# Nanobody variants against a Moraxella plasmid stabilization protein

The target was a plasmid stabilization protein from Moraxella.

Target sequence: MSDYHIEYSPESQLNLEKIAQYYVDVLGYEQAMNLMERIFVAIDSLSFMPMRCPKVHWHSHIHKLVVPSLPYVAYFTISQNPINRVEILQIMHGSKSDAKLIEHYQGFTAF

Starting nanobody, numbered sequentially along the chain: QVQLQESGGGLVQAGGSLRLSCAASGRTDSINLMAWFRQTPGKEREFVAAINRSGSFMLYADSVKGRLTISRGNAKNTVSLQMNVLKPDDTAVYYCAAVVRIGGDDHTYWGQGTQVTVSS

Predicted complex (target, then binder):
């Protein structure tokens, strides 16, 4: 089995809802829908060889994916027992400081 | 390249329920996001709800949260919109939409719409 199953944390679901609402407010529904699609396509690519994405320097198990052509970063973990799994922890604007992420995930253990 | 067919519209009393369905055909393997929009005469098309390929993410307009539920069928590119506690303000033509990435570009396909009428 070469593909990873992708799951979204409650926090990442809230992040996505806020991002979508921002685009609706600024650009209207059709363009917002198209932009959200690009985010999902990028995250879906993690089903294939997610370890290609670098780890963050502040945690031994958290990786990051920069969404192509958009200012968003997805933070995720990879596990292989009992199944190949990617868990999306957060999806954040790339301009935001890592400080709150570092504090929140201090001591976090992914299985 | 993608065809969308809505069904399930009709006339219902206020407070009632209705279930819309949308079936995609054609090049459906590249559909990543499906959504419902609605339009009343003289107004712009209004977002209702969207769902991603896996069904793991759903987005709702504030005006419909808690009353309308979008869901996906497992084996087919089909979405449903369960509509509960309907109000006269929900009267509109409901359109299904699908977002497809072809050659690196996003394309949105629309169905022909299905009429929902909510009487007082």
């Amino acid at each position: 089995m070469s593909d990873y199953h992708i799951e979204y944390s409650p926090e990442s679901q809230l992040n996505l809802e806020k991002i979508a609402q921002y685009y609706v407010d600024v650009l209207g529904y059709e363009q917002a829908m198209n932009l959200m699609e690009r985010i999902f396509v990028a995250i879906d690519s993690l089903s294939f060889m997610p370890m290609r994405c670098p780890k963050v320097h502040w945690h031994s198990h958290i990786h990051k994916l920069v969404v192509p052509s958009l200012p968003y970063v997805a933070y995720f973990t990879i596990s292989q027992n009992p199944i190949n799994r990617v868990e999306i922890l957060q999806i954040m604007h790339g301009s935001k400081s890592d400080a709150k992420l570092i504090e929140h995930y201090q001591g976090f253990t992914a299985f | 390249q993608v065809q969308l067919q809505e069904s399930g519209g009709g006339l219902v009393q206020a407070g009632g329920s209705l279930r819309l369905s949308c079936a995609a055909s054609g090049r459906t393997d590249s559909i990543n996001l499906m959504a419902w929009f609605r339009q009343t005469p003289g107004k712009e098309r209004e977002f209702v709800a969207a769902i991603n390929r896996s069904g793991s993410f759903m987005l709702y307009a504030d005006s419909v949260k808690g009353r309308l539920t979008i869901s996906r069928g497992n084996a087919k590119n089909t979405v449903s919109l369960q509509m509960n506690v309907l109000k006269p303000d929900d009267t509109a033509v409901y359109y299904c939409a699908a977002v497809v990435r072809i050659g690196g570009d996003d394309h949105t396909y629309w169905g022909q719409g299905t009429q929902v009428t909510v009487s007082s």

Every structure and binding outcome described here was computed, and none was measured.

## Leu33Phe and Asn52Asp

Combining Leu33Phe in CDR1 with Asn52Asp in CDR2 left predicted affinity about the same. Leu33 had rested against target Met33 and Phe40, and the larger ring also reached Met36 and Glu37. Asp52 lay against target Phe40, as the asparagine had. The pose shifted and nanobody Thr108 lost its hydrogen bond to target Asn34, so gains and losses may have cancelled. The starting sequence remained the working design.

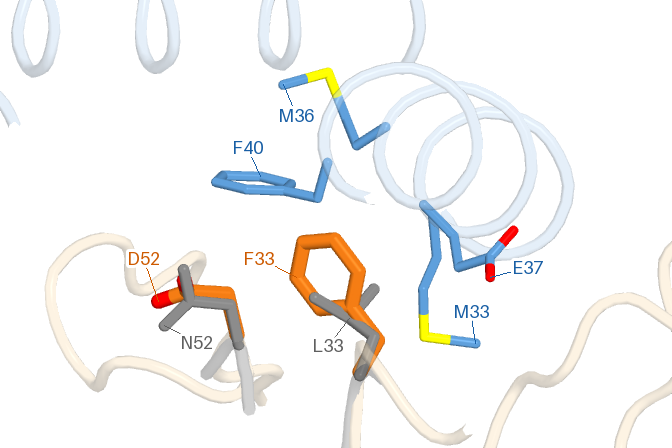
Leu33Phe and Asn52Asp near target Met33, Met36, Glu37 and Phe40, with old side chains in gray, new ones in orange and target residues in blue. Only one of the repeated predictions is pictured each time, with dashes for its possible hydrogen bonds; the discussion ignores those that don't recur across predictions.

## Phe57Tyr and Val99Ile

Phe57Tyr in CDR2 and Val99Ile in CDR3 were together predicted to be tolerated, without benefit. Tyr57 preserved the contacts with target Leu16 and Phe40, added Tyr8 and Gln13, and hydrogen-bonded to the Gln13 backbone. Ile99, like valine, touched target Met33 and Glu37. Both changes were conservative, and neither was retained.

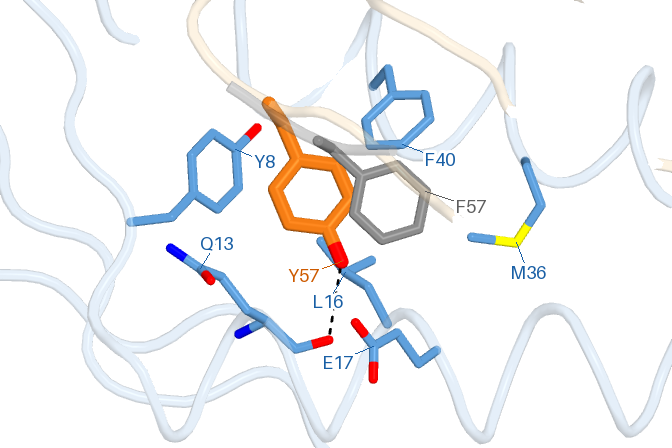
Phe57Tyr with target Tyr8, Gln13, Leu16 and Phe40.

## Leu59Arg

The CDR2 variant Leu59Arg scored far below the working design. Leu59 had lain against target Glu17, a plausible partner for arginine, yet the variant could not be placed reliably on the target. The long, charged side chain may not have fitted beside this helix, although no dependable contacts were available to check that. Leucine was kept.

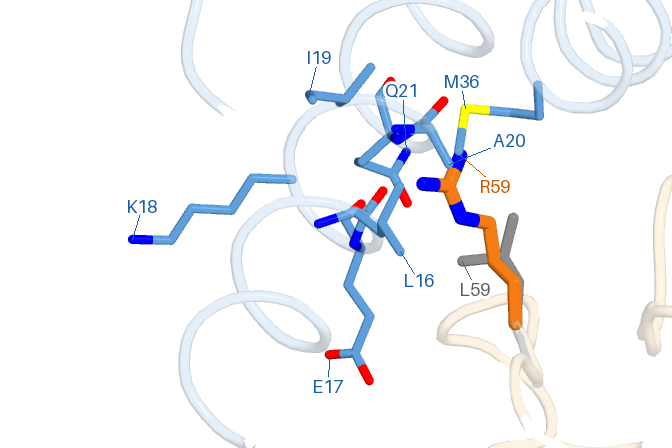
Leu59Arg, overlaid on the working design's pose, near target Leu16, Glu17, Ala20 and Gln21.

## Ser56Leu

Ser56Leu, also in CDR2, produced neither a predicted gain nor a loss. Serine had only grazed target Tyr8, whereas leucine packed against it. As the pose moved, nanobody Ala50 met target Met33 and nanobody Phe57 met target Ala20, but framework Phe37 left target Tyr29. The variant apparently traded one set of contacts for another, and it was set aside.

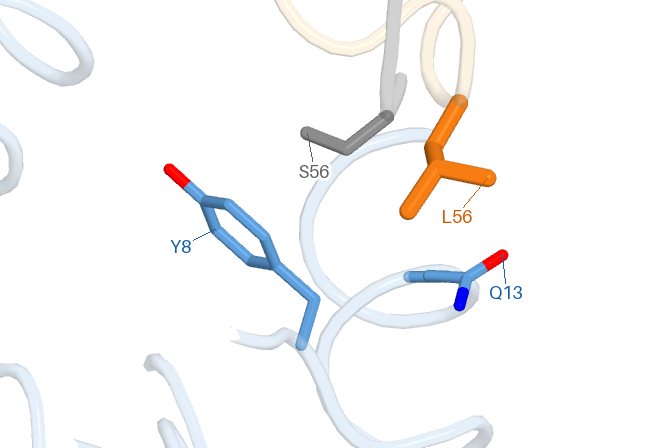
Ser56Leu beside target Tyr8 and Gln13.

## Asp106Pro

With Asp106Pro in CDR3, predicted affinity rose sharply. Asp106 had touched target Asn34 while holding its negative charge close to target Glu37. Proline removed that charge, packed against target Asn34 and Arg38, and formed a backbone hydrogen bond to Asn34. Elsewhere, nanobody Ser54 gained a hydrogen bond to target Asp44, and nanobody Arg101 settled against target Glu37. Relief of repulsion and a stiffer loop probably both contributed. This variant became the working design.

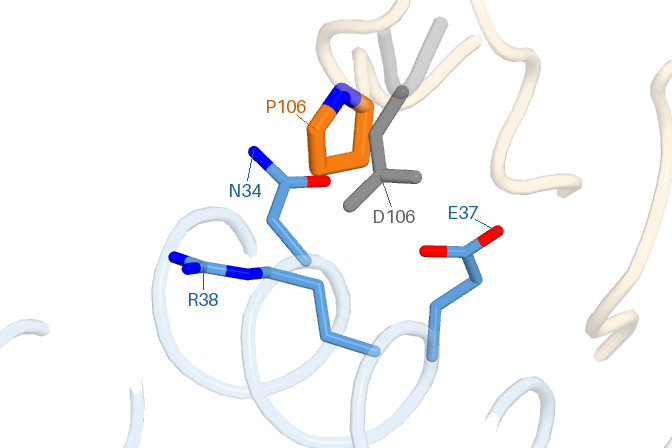
Asp106Pro with target Asn34, Glu37 and Arg38.

## Val99Ala and Pro106Phe

A variant carrying the CDR3 changes Val99Ala and Pro106Phe underperformed in silico. Ala99 still touched target Glu37 but no longer reached Met33. Phe106 lay against target Met33, Asn34 and Glu37, giving up the backbone hydrogen bond to Asn34 and the contact with Arg38. Either reduced packing at position 99 or the loss of proline's constraint could have been responsible. Both changes were discarded.

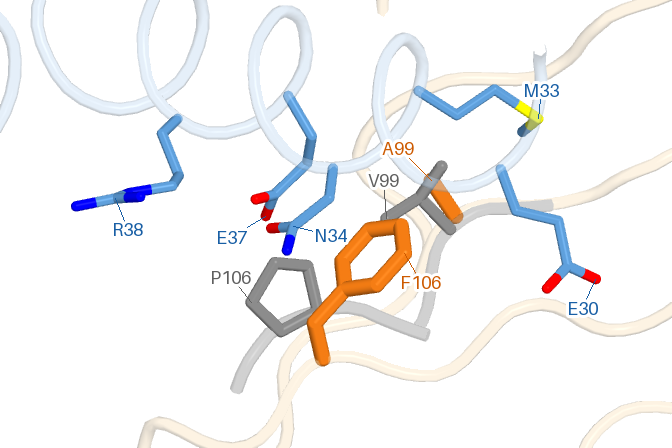
Val99Ala and Pro106Phe near target Met33, Asn34, Glu37 and Arg38.

## Leu33Asn

Leu33Asn in CDR1 was predicted to be highly damaging. In the working design, leucine contacted target Met33, Glu37 and Phe40, while asparagine retained only Glu37. A polar amide is a poor partner for methionine and phenylalanine side chains. Since the earlier variant with phenylalanine here had been tolerated, the position appeared to need hydrophobic bulk more than one exact shape. Leu33 stayed.

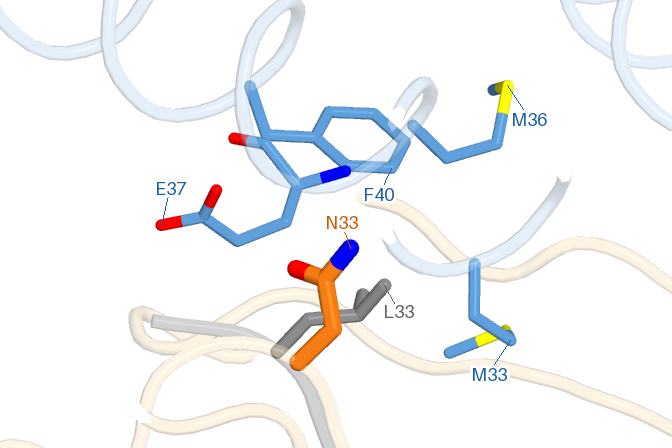
Leu33Asn with target Met33, Met36, Glu37 and Phe40.

## Asn32Leu and Arg53Thr

Pairing Asn32Leu in CDR1 with Arg53Thr in CDR2 caused a large predicted loss. Asn32 had hydrogen-bonded to target Glu37 and touched Val41. Leucine could not form that bond and lay against target Phe40 and Val41. Arg53 had been in marginal contact with target Asp44, and threonine made no lasting contact. Removing a positive charge near that aspartate may have mattered, but the two effects could not be separated. The pair was dropped.

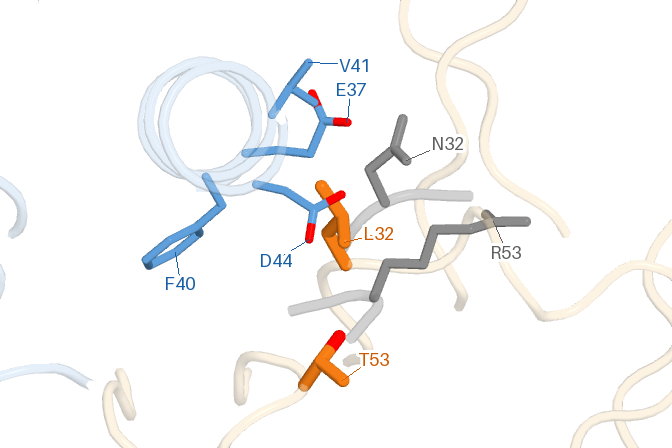
Asn32Leu and Arg53Thr near target Glu37, Phe40, Val41 and Asp44.

## His107Phe

Predicted affinity fell with His107Phe in CDR3. Both side chains only brushed target Asn34, so direct contacts did not explain the result. Hydrogen bonds disappeared elsewhere, including that from nanobody Thr108 to the backbone of target Glu30, which suggested an indirect effect on how the loop sat. Histidine was retained.

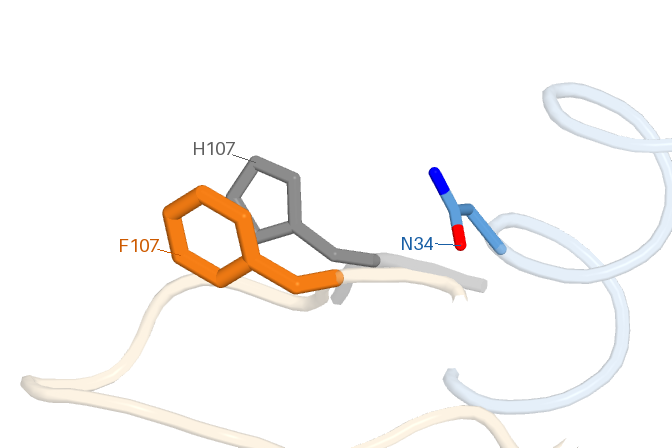
His107Phe beside target Asn34.

## Ser54Tyr and Met58Glu

The CDR2 double variant Ser54Tyr and Met58Glu scored well below the working design, by a large margin. Tyrosine lost the serine's hydrogen bond to target Asp44 and scarcely touched that residue. The backbone hydrogen bond from position 58 to target Gln13 also vanished, leaving Glu58 without a stable partner. Bulk at position 54 or a new negative charge facing a rather acidic surface could each have displaced the loop. Neither change was carried forward.

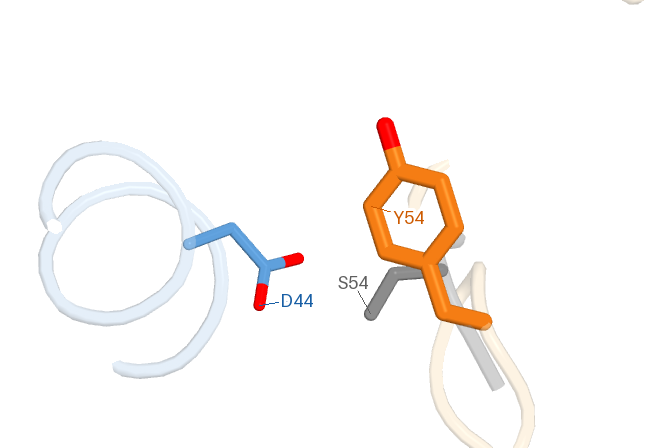
Ser54Tyr beside target Asp44.

## Leu59Asn

Leu59Asn in CDR2 scored level with the working design. Asparagine lay against target Glu17 just as leucine had. The failure of arginine here therefore more likely reflected its length or charge than a need for a hydrophobic residue. The bond between nanobody Ser54 and target Asp44 was lost at no evident net cost, while nanobody Thr108 gained a backbone hydrogen bond to target Asn34. The working design was unchanged.

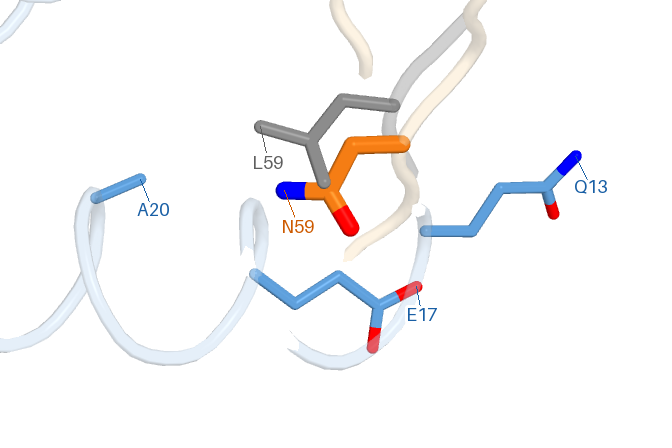
Leu59Asn with target Gln13, Glu17 and Ala20.

## Ser54Arg

Ser54Arg in CDR2 underperformed severely in silico. Locally it looked favorable: arginine replaced the hydrogen bond to target Asp44 with a salt bridge and also bonded to target Ser47. However, nanobody Met58, Ala97 and Thr108 lost their respective interactions with target Gln13, Met33 and Glu30. Taken with the tyrosine variant, this suggested that a large residue at position 54 disturbed the wider interface. Serine was kept.

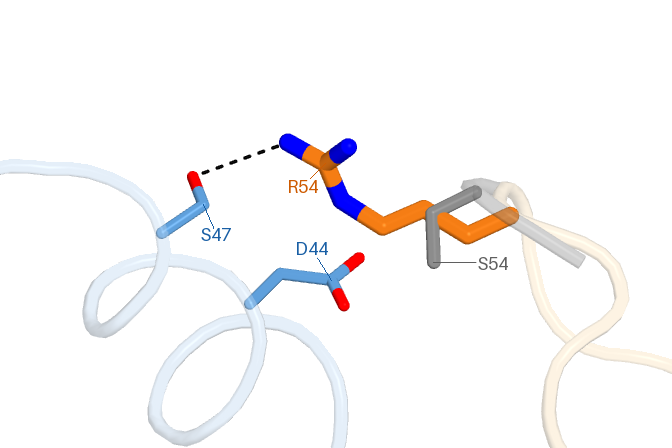
Ser54Arg with target Asp44 and Ser47.

## Pro106His

Predicted affinity dropped steeply with Pro106His in CDR3. Histidine maintained the packing against target Asn34 and Arg38, and hydrogen-bonded to Glu37 and the Asn34 backbone. Meanwhile, nanobody Arg101 lost its packing against target Glu37 and lay near the like-charged target Arg38. Because aspartate, histidine and the phenylalanine-containing variant all fared worse than proline, its compact ring and restricted backbone seemed more valuable than extra polar contacts. Pro106 remained.

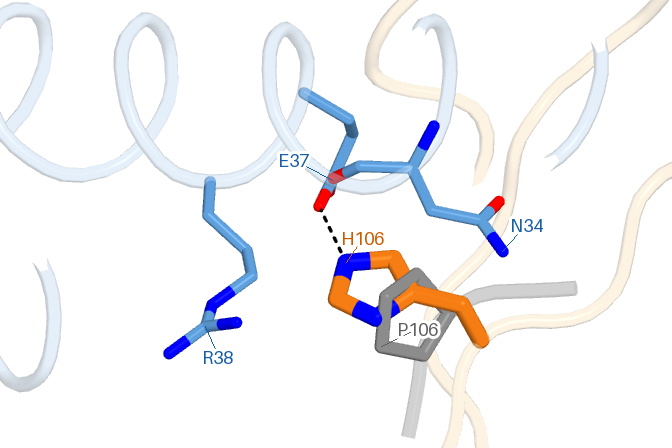
Pro106His with target Asn34, Glu37 and Arg38.

## Asn32Tyr and Ser56Ala

Together, Asn32Tyr in CDR1 and Ser56Ala in CDR2 outperformed the working design in silico. Tyr32 gave up the hydrogen bond to target Glu37 and spread across Phe40, Val41 and Asp44. Ala56 packed against target Tyr8 and Gln13, where serine had made only glancing contacts. The pose shifted, bringing framework Arg45 into a salt bridge with target Glu30 and framework Phe47 onto target Met33.

Broader aromatic coverage and a closer CDR2 fit were both plausible causes. The result also suggested that losing the Glu37 bond was not enough to explain the earlier loss with Asn32Leu and Arg53Thr. Both changes entered the working design.

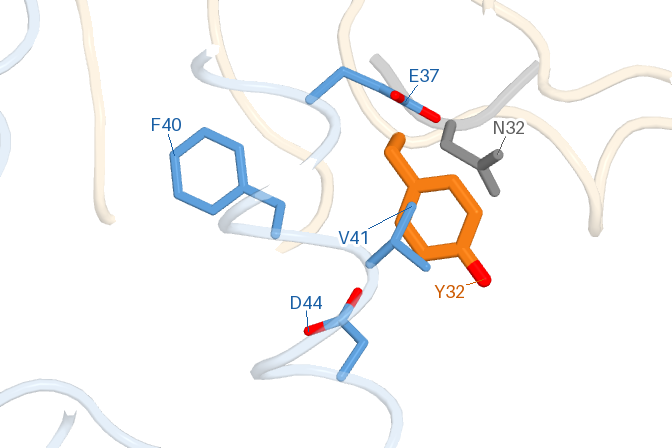
Asn32Tyr with target Glu37, Phe40, Val41 and Asp44.

## Val99Ile and Arg101Asn

The CDR3 combination of Val99Ile and Arg101Asn was predicted to be advantageous. Arg101 had formed a salt bridge with target Glu37 but sat close to the positive target Arg38. Neutral Asn101 hydrogen-bonded to Glu37 through both side chain and backbone and still touched target Val41. Nanobody Asp105 gained a salt bridge with target Arg38, while Ile99 kept contact with target Glu37 and lost Met33.

Removing the repulsion was a plausible explanation, especially as Val99Ile had appeared in an earlier neutral pair, but neither change was tested alone. Both were carried forward.

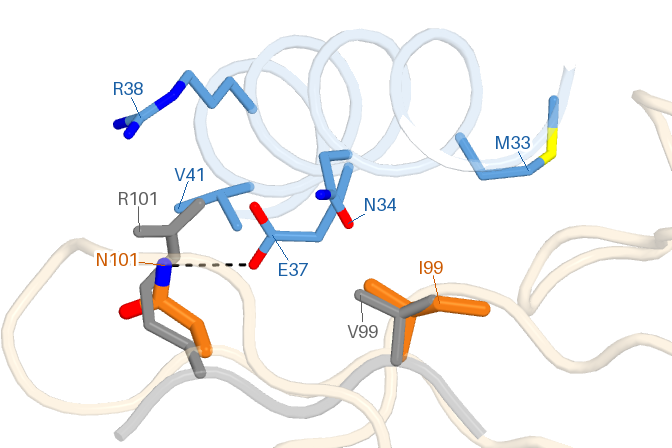
Val99Ile and Arg101Asn near target Met33, Glu37, Arg38 and Val41.

## Phe57Leu and Gly104Pro

A large predicted loss followed Phe57Leu in CDR2 combined with Gly104Pro in CDR3. The variant had no trustworthy bound arrangement, so its contacts could not be assessed. Phe57 had covered a hydrophobic patch of target Leu16, Ala20, Met36 and Phe40, which leucine might fill less completely. Gly104 had made a backbone hydrogen bond to target Arg38, and proline could have prevented the required loop shape. Either could account for the loss, and neither was adopted.

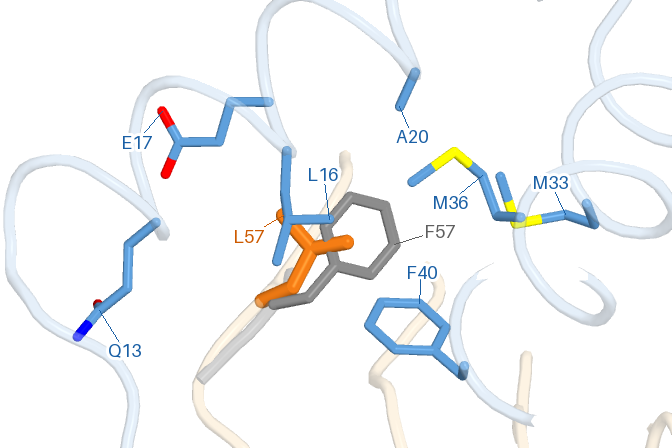
Phe57Leu, overlaid on the working design's pose, near target Leu16, Ala20, Met36 and Phe40.

## Met58Thr and Asn101His

Met58Thr in CDR2 with Asn101His in CDR3 made little difference to predicted affinity. Met58 by now only skimmed target Glu17, and threonine had no persistent contact. His101 lacked the backbone bond but kept a hydrogen bond to target Glu37 and packed against Glu37 and Val41. Another largely uncharged hydrogen-bonding residue thus appeared acceptable at position 101. The working design was left as it was.

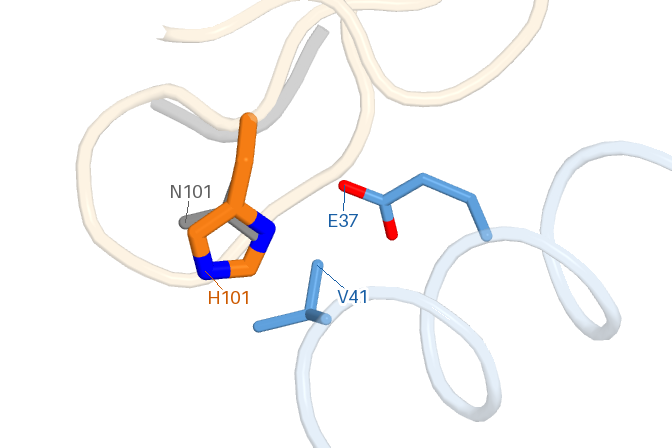
Asn101His with target Glu37 and Val41.

## Ala50Ile

Ala50Ile in CDR2 scored below the working design. Isoleucine packed against target Met33, which alanine had hardly reached, and nanobody Phe37 and Ile99 also gained contact with it. However, nanobody Leu33 lost target Met33, Phe37 lost target Glu30, and Leu59 lost target Tyr29. The branched side chain probably crowded an already occupied region, and alanine was kept.

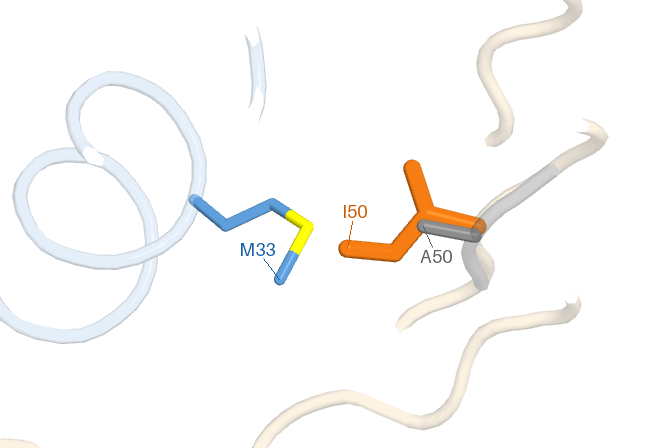
Ala50Ile beside target Met33.

## Final design

The best design carried Asn32Tyr, Ser56Ala, Val99Ile, Arg101Asn and Asp106Pro. It scored far above the starting nanobody, and its interface was predicted with confidence.

Final sequence: QVQLQESGGGLVQAGGSLRLSCAASGRTDSIYLMAWFRQTPGKEREFVAAINRSGAFMLYADSVKGRLTISRGNAKNTVSLQMNVLKPDDTAVYYCAAIVNIGGDPHTYWGQGTQVTVSS

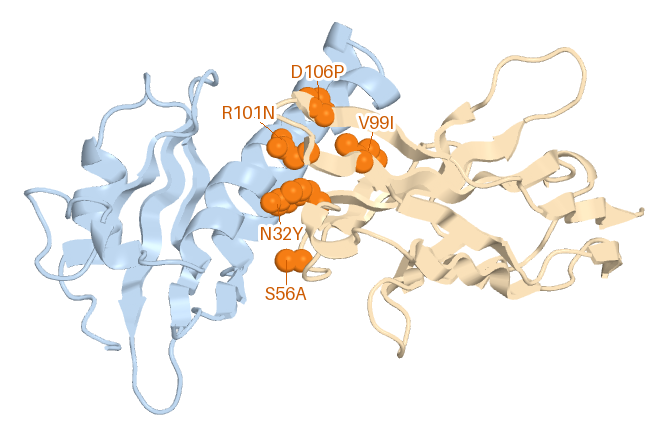
The whole final complex, with the target in pale blue, the nanobody in pale orange and side chains that differ from the start as orange spheres.

## What the predictions favored

The modelled interface centered on a hydrophobic helical surface formed by target Leu16, Ala20, Tyr29, Met33, Met36 and Phe40. Nanobody Leu33, Phe47, Phe57 and Leu59 covered it. The predictions favored a sizeable hydrophobic residue at position 33 and were consistent with an aromatic ring at 57, while position 59 accepted leucine or asparagine. Tyr32 and Ala56, favored as a pair, extended coverage toward target Val41 and Tyr8.

Around target Asn34, Glu37 and Arg38, the clearest preference was for proline at nanobody position 106. The best-scoring designs also had a neutral hydrogen-bonding residue at 101, a branched hydrophobic residue at 99 and glycine at 104. Salt bridges joined nanobody Arg45, Arg53 and Asp105 to target Glu30, Asp44 and Arg38, respectively.

The predictions argued against a small polar residue at nanobody position 33, added bulk at 50 or 54, arginine at 59, phenylalanine at 107 and aspartate or histidine at 106. Overall, they favored keeping like charges away from target Glu37 and Arg38, and adding local contacts only where the rest of the interface was not disturbed.